The target is a 2-oxoacid:acceptor oxidoreductase from Syntrophomonadaceae, possibly just one domain of it.

Target sequence: MARGVVTFSSDRCKACGLCILFCPKQIMGFDKTSINILGYHPVSLVKPEDCNGCGICAVMCPDLVIEVGRE

Starting nanobody (the binder): QVQLQESGGGLVQPGGSLRLSCAASGSISSRNAMGWYRQTPGNQRELVATIYDEHTIRYADSLKGRFTISRENAENTVYLQMNSLKPEDTAIYYCKYMQLDSDDRLLAYWGQGTQVTVSS

Modelled complex:
């Protein structure tokens, strides 16, 4: 079973929340421990082990924050 | 805090159509999405479609072209138009409401489910 691998360009994130709302596994959230250069808490994977690599988050992101691959 | 009321399921012949609807009420956030999932016995719920607004929609790849999700101007009612129904579309269809609250927490709510049966 291939697991999803997600890479974030966090300094592009404007915290719109679309990727979080659209993730079918509900494994995304805002990283409250960091603030990016734009002043937002960027998105992150809360449970990276549950990612299946579907890529919906990357498709939904208007700011090109997210790249999805599989291993 | 968010209540979902589903309707529109039932029995239909192959090739037929059904329209599901789901109305959300209660503590509605402006940052929300609504969608439909479906489930057959012994399997996990699978995504059918999710909508944020008329320009921001995602369908499960296998269902693209036969199902259309839409949302009323009031933004709290979602519809799923299902055309060219096949027996393999037989499942319980669940409305799902997701929102980000003022603390940026994801909250998800599920409808009670409505049965769609496509007779062979």

The site is largely hydrophobic, with target residues L18, I20, L21, F22, I56, V59 and M60 in helices, F30 in a strand, and G17, P24, Q26 and K32 in loops. Both chains are numbered sequentially, without an antibody numbering scheme. Nothing here is measured: all structures and outcomes are computed. Each step makes one swap in the running best, initially the starting nanobody.

Binder N32, in CDR1, grazes target L21. What is the net effect of N32P on predicted binding?

Prediction: A large net loss. The variant has no reliable pose, perhaps because proline's rigid ring distorts the loop.

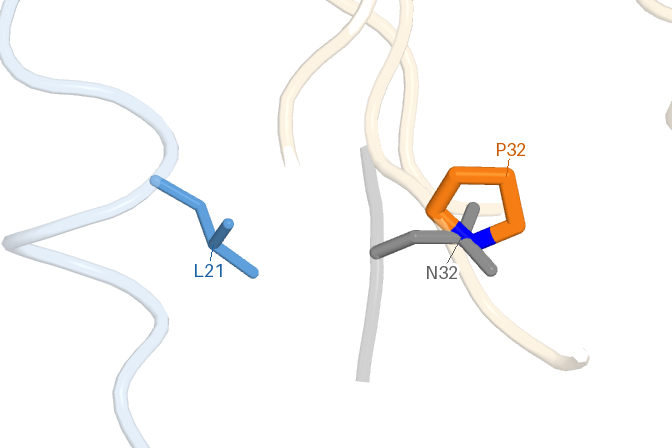
N32P near target L21, with the old side chain gray, the new one orange and the target blue. Dashes in these pictures mark polar contacts in a single prediction; the text follows the consensus of the predictions, so the two can differ.

Binder A33, in CDR1, lightly brushes target L21 and F22. Which direction does modelled binding move with A33P?

Prediction: Sharply downward. No dependable pose emerges. Proline lacks a backbone NH and may disturb the fold beside the interface.

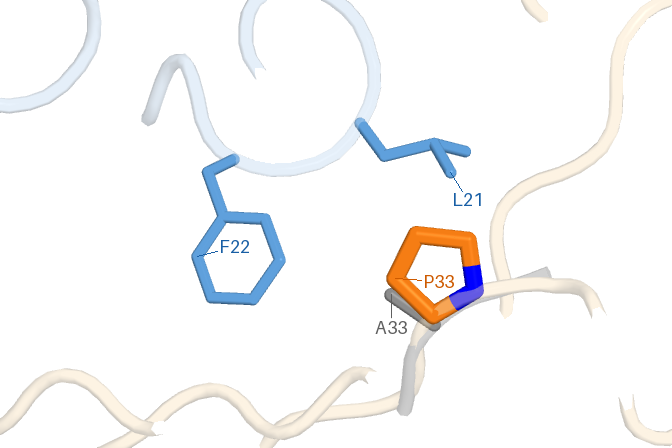
A33P, laid onto the earlier design's pose, with target L21 and F22.

Binder L100, in CDR3, rests against target G17, L21 and F30. Would you classify L100V as enhancing, reducing or neutral for predicted affinity?

Prediction: Strongly affinity-reducing. Valine keeps target L21 and F30 but loses G17, suggesting it is too short. A new hydrogen bond from binder R31 to the target's A15 backbone does not compensate.

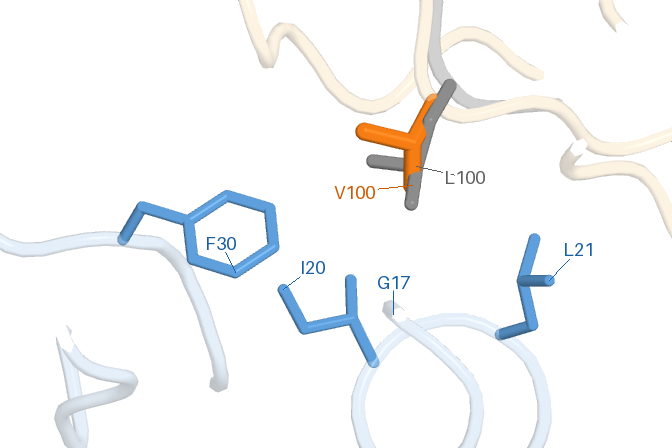
L100V with target G17, I20, L21 and F30.

Binder Y52, in CDR2, lies against target L18, L21 and F22. Does modelled binding get worse or better with Y52I?

Prediction: Much worse, most likely. The pose shifts, isoleucine meets target G17, L18 and L21 but not F22, and binder T56 loses target L18. The broad aromatic ring seems to hold CDR2 in place.

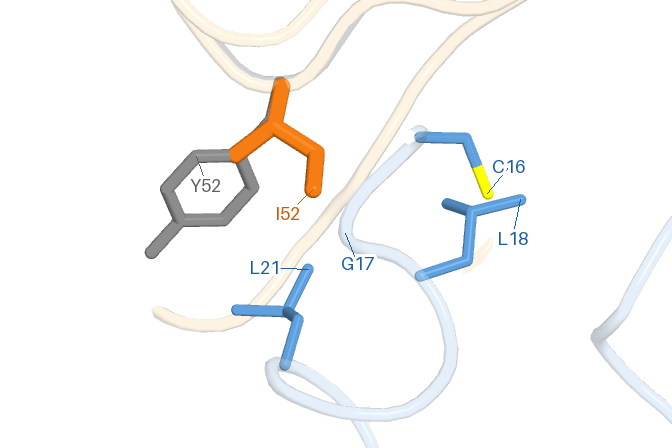
Y52I, with the old binder laid onto the new pose, beside target C16, G17, L18 and L21.

Binder A33 has only marginal contact with target L21 and F22. Should A33R be expected to gain binding?

Prediction: No, it loses binding. Arginine presses against both and hydrogen-bonds to the L21 backbone. Other contacts form, including a salt bridge from binder D104 to target K32, but binder T56, K96 and L100 lose target L18, Q26 and F30, respectively. Accommodating the long side chain probably unsettles the interface.

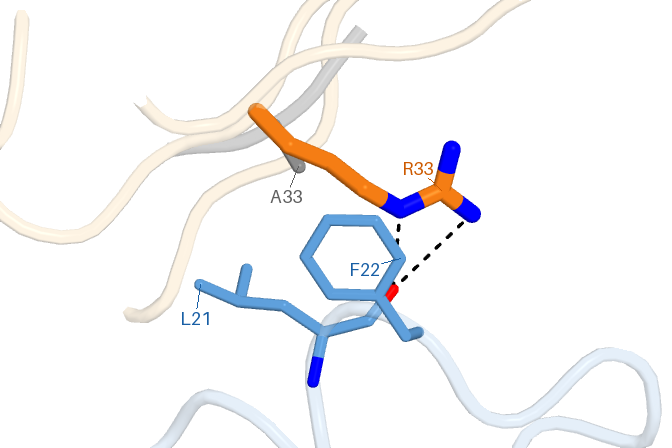
A33R with target L21 and F22.

Binder I51, in CDR2, just skims target F22. What net effect does I51F have on computed binding?

Prediction: A net loss. Phenylalanine makes no consistent target contact. The contacts explain little, though its bulk might disturb the binder's own packing.

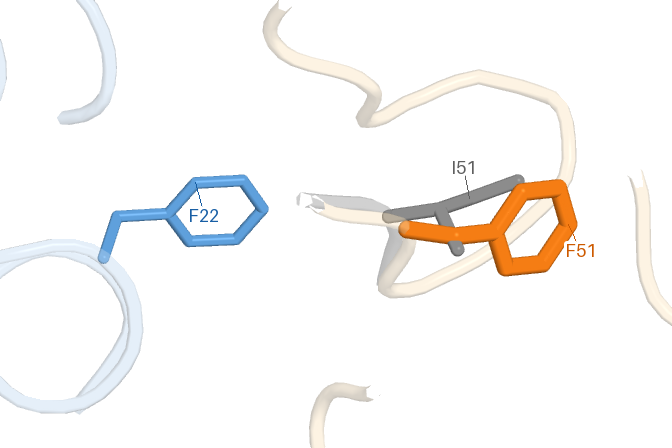
I51F near target F22.

Binder T56, in CDR2, touches target L18, F22 and M60. Which way does predicted binding move with T56Q?

Prediction: It stays about flat. Glutamine keeps target L18 and M60 without F22, while binder D104 forms a salt bridge with target K32. The position apparently tolerates a longer polar side chain.

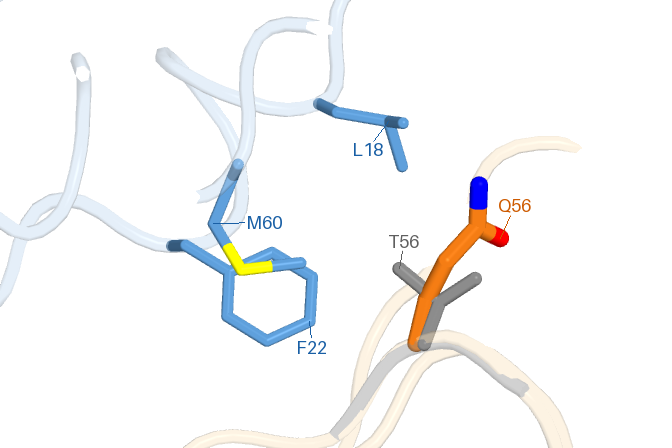
T56Q with target L18, F22 and M60.

Binder D104, in CDR3, leans on target F30. Is D104Y enhancing, reducing or neutral for modelled affinity?

Prediction: Affinity-reducing. Tyrosine touches target F30 and K32, and binder Y37 gains target P24. Added contacts do not explain a decline, but losing the negative charge near that lysine might.

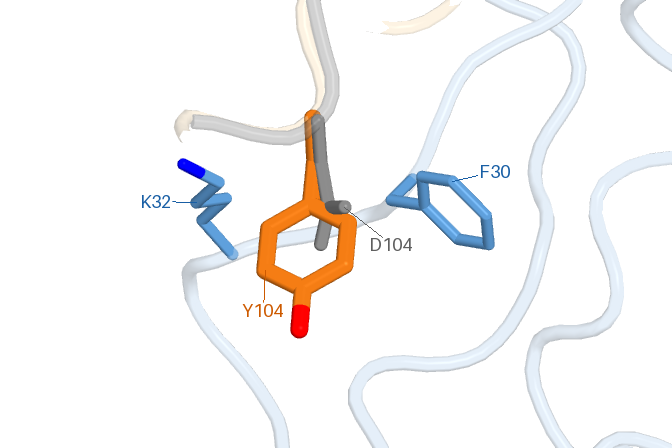
D104Y with target F30 and K32.

Binder R58, in CDR2, lies along target F22 and I56. Can you tell whether predicted binding gets worse or better with R58P?

Prediction: Far worse, most likely. Proline touches target F22 and M60 but not I56, and binder T56 loses target L18. A constrained backbone may misalign CDR2.

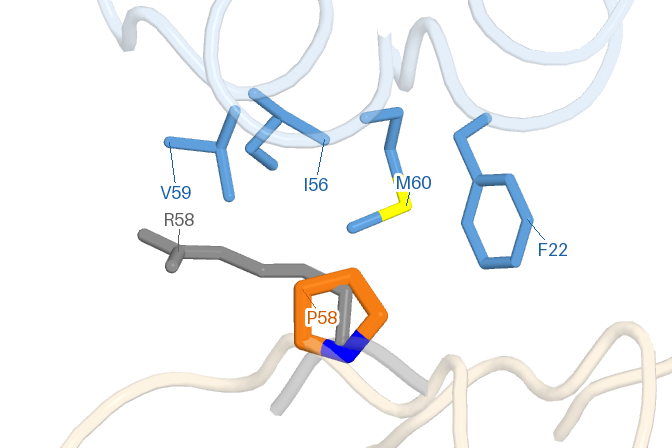
R58P with target F22, I56, V59 and M60.

Binder R31, in CDR1, makes faint contact with target L21 and F30. Should R31Y be considered a predicted gain-of-binding variant?

Prediction: No, it loses heavily. The variant finds no trustworthy pose, which arginine's slight contacts do not explain.

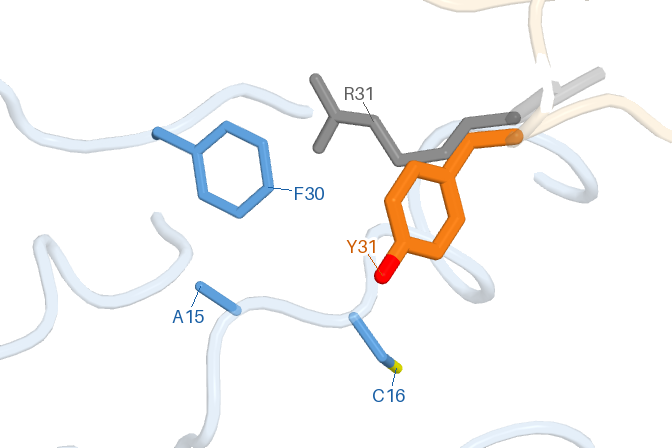
R31Y near target A15, C16 and F30.

Binder A33 sits just within reach of target L21 and F22. What is the net effect of A33W on modelled binding?

Prediction: A large net loss. The binder cannot be placed with confidence. With proline, arginine and tryptophan all faring worse than alanine, this position probably needs something small that leaves the backbone undisturbed.

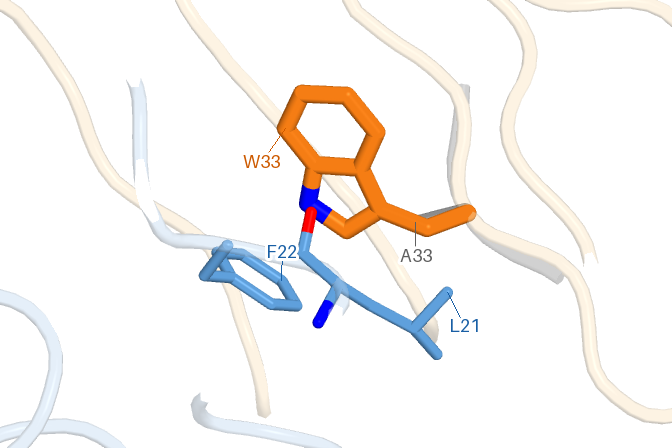
A33W, laid onto the earlier design's pose, with target L21 and F22.

Binder A108, in CDR3, grazes target Q26. Where does computed binding move with A108G?

Prediction: Essentially nowhere. Glycine keeps the same faint contact, so the methyl group seems to contribute little.

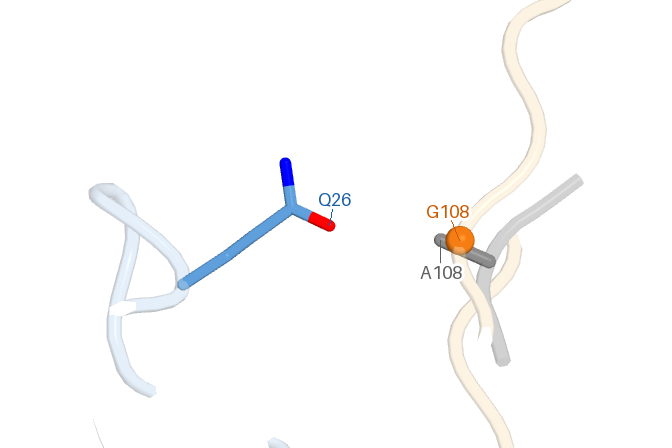
A108G near target Q26.

Binder R58 contacts target F22 and I56. How would you classify R58S for predicted affinity: enhancing, reducing or neutral?

Prediction: Affinity-enhancing, and R58S joins the running best. Serine touches target F22 and M60. Removing a charge from this hydrophobic patch may help. Proline removes it too and touches the same residues, so its opposite result plausibly reflects backbone strain.

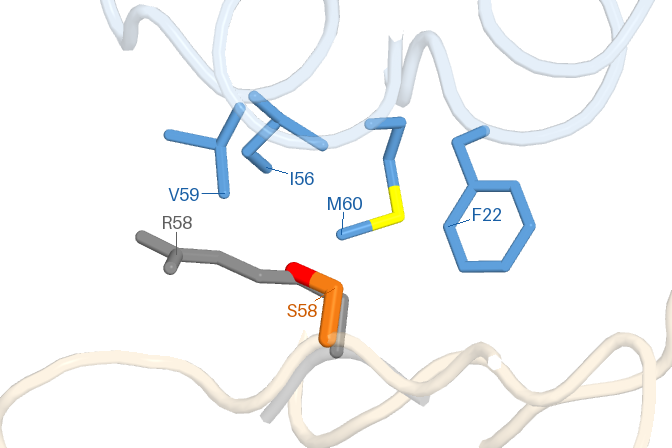
R58S with target F22, I56, V59 and M60.

In the running best, binder Y52 covers target L18, L21 and F22. Is binding expected to get worse or better with Y52D?

Prediction: Much worse, most likely. Aspartate retains only F22, while binder T56 loses target L18 and binder S58 loses target M60. A short, charged side chain seems a poor substitute for a ring on this nonpolar surface.

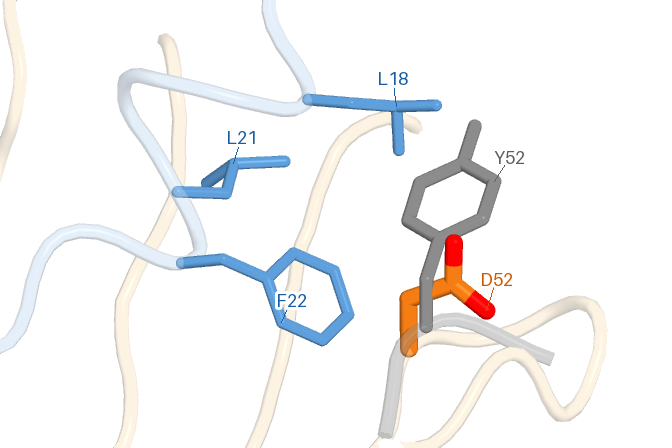
Y52D with target L18, L21 and F22.

Binder S58 touches target F22 and M60. Should S58W count as a gain in modelled binding?

Prediction: Yes, it gains binding, and the running best now carries W58. Tryptophan spans target F22, I56, V59 and M60. Its large, uncharged ring system probably buries hydrophobic surface that serine leaves uncovered.

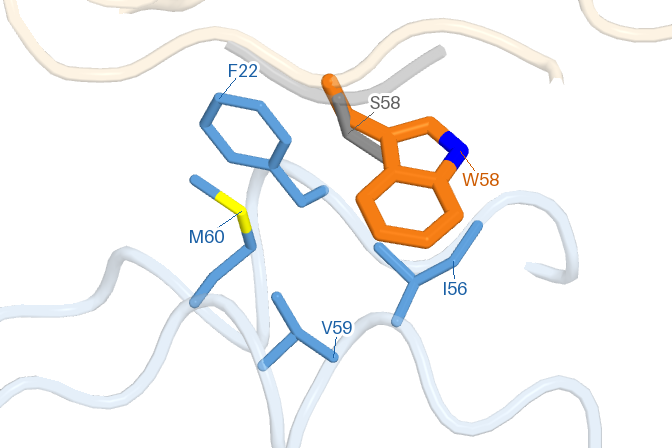
S58W with target F22, I56, V59 and M60.

Binder W58 lies across target F22, I56, V59 and M60. What is the net effect of W58M on predicted binding?

Prediction: A net loss. Methionine reaches the same residues, so the contacts alone give no explanation. A flexible chain may cover them less snugly than a rigid, flat ring.

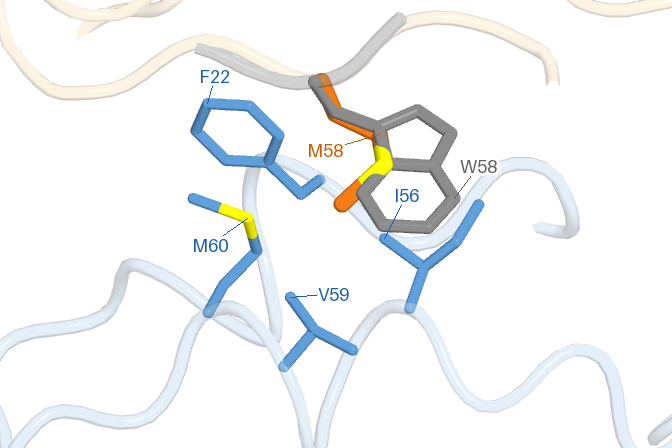
W58M with target F22, I56, V59 and M60.

Binder L100 nestles against target G17, L21 and F30. Which direction does modelled binding take with L100I?

Prediction: It stays roughly level, so leucine remains. Isoleucine keeps those contacts and adds target I20, binder A33 settles against target L21, and binder D104 forms a salt bridge with target K32. Given valine's result, size seems to matter more here than branching.

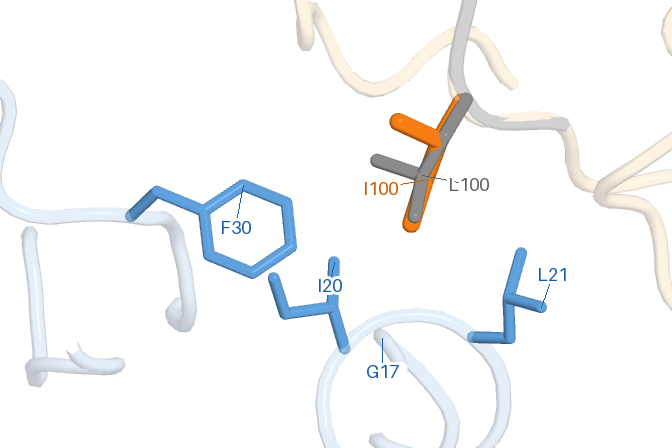
L100I with target G17, I20, L21 and F30.

Binder D103, in CDR3, makes a backbone hydrogen bond with target K32. Is D103E enhancing, reducing or neutral for computed affinity?

Prediction: About neutral, so aspartate stays. Glutamate preserves the bond and the charge, and a backbone interaction probably depends little on side-chain length.

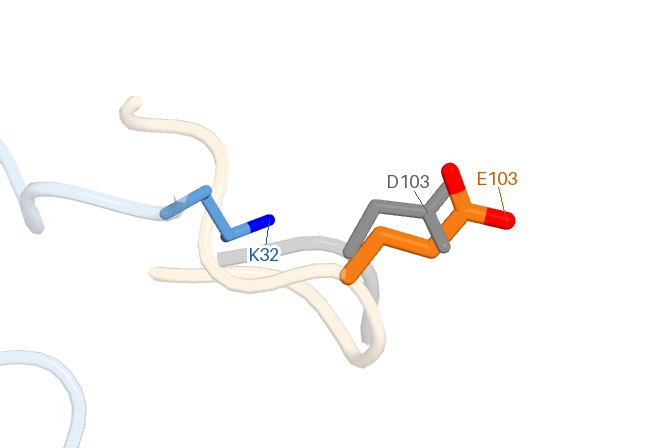
D103E with target K32.

The best design overall differs from the start only by R58W, reached through serine. Its predicted binding is far better than the start's, and its interface is modelled with confidence.

Final sequence: QVQLQESGGGLVQPGGSLRLSCAASGSISSRNAMGWYRQTPGNQRELVATIYDEHTIWYADSLKGRFTISRENAENTVYLQMNSLKPEDTAIYYCKYMQLDSDDRLLAYWGQGTQVTVSS

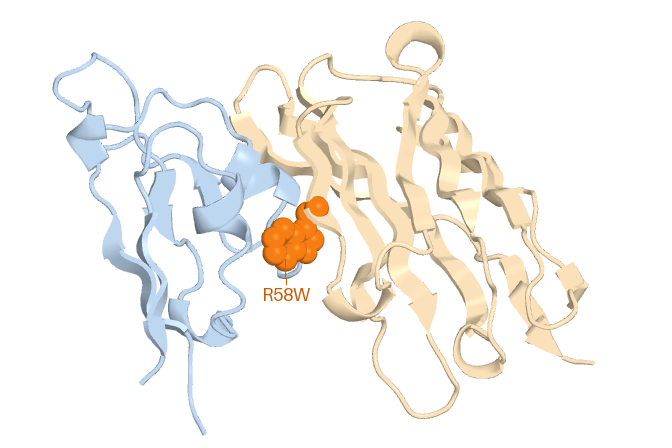
The final complex, with the target pale blue, the binder pale orange and the changed side chain, W58, as orange spheres.

For this target, the predictions favor aromatic coverage from CDR2: tryptophan at binder position 58 over target F22, I56, V59 and M60, and tyrosine at 52 over target L18, L21 and F22. Binder T50 and T56 also contact target F22, with glutamine tolerated at 56.

In CDR3, they favor leucine or isoleucine at 100, against target G17, L21 and F30, and aspartate over tyrosine at 104. Either acidic residue serves at 103. Binder K96 hydrogen-bonds to target Q26, binder M98 meets target L21, and binder L106 meets target I20 and Q26, though none of these positions is varied.

The predictions argue against proline at binder positions 32, 33 or 58, bulk at 33, valine at 100, losing the ring at 52, and aromatic swaps at 31 or 51. Extra contacts alone do not ensure better predicted binding.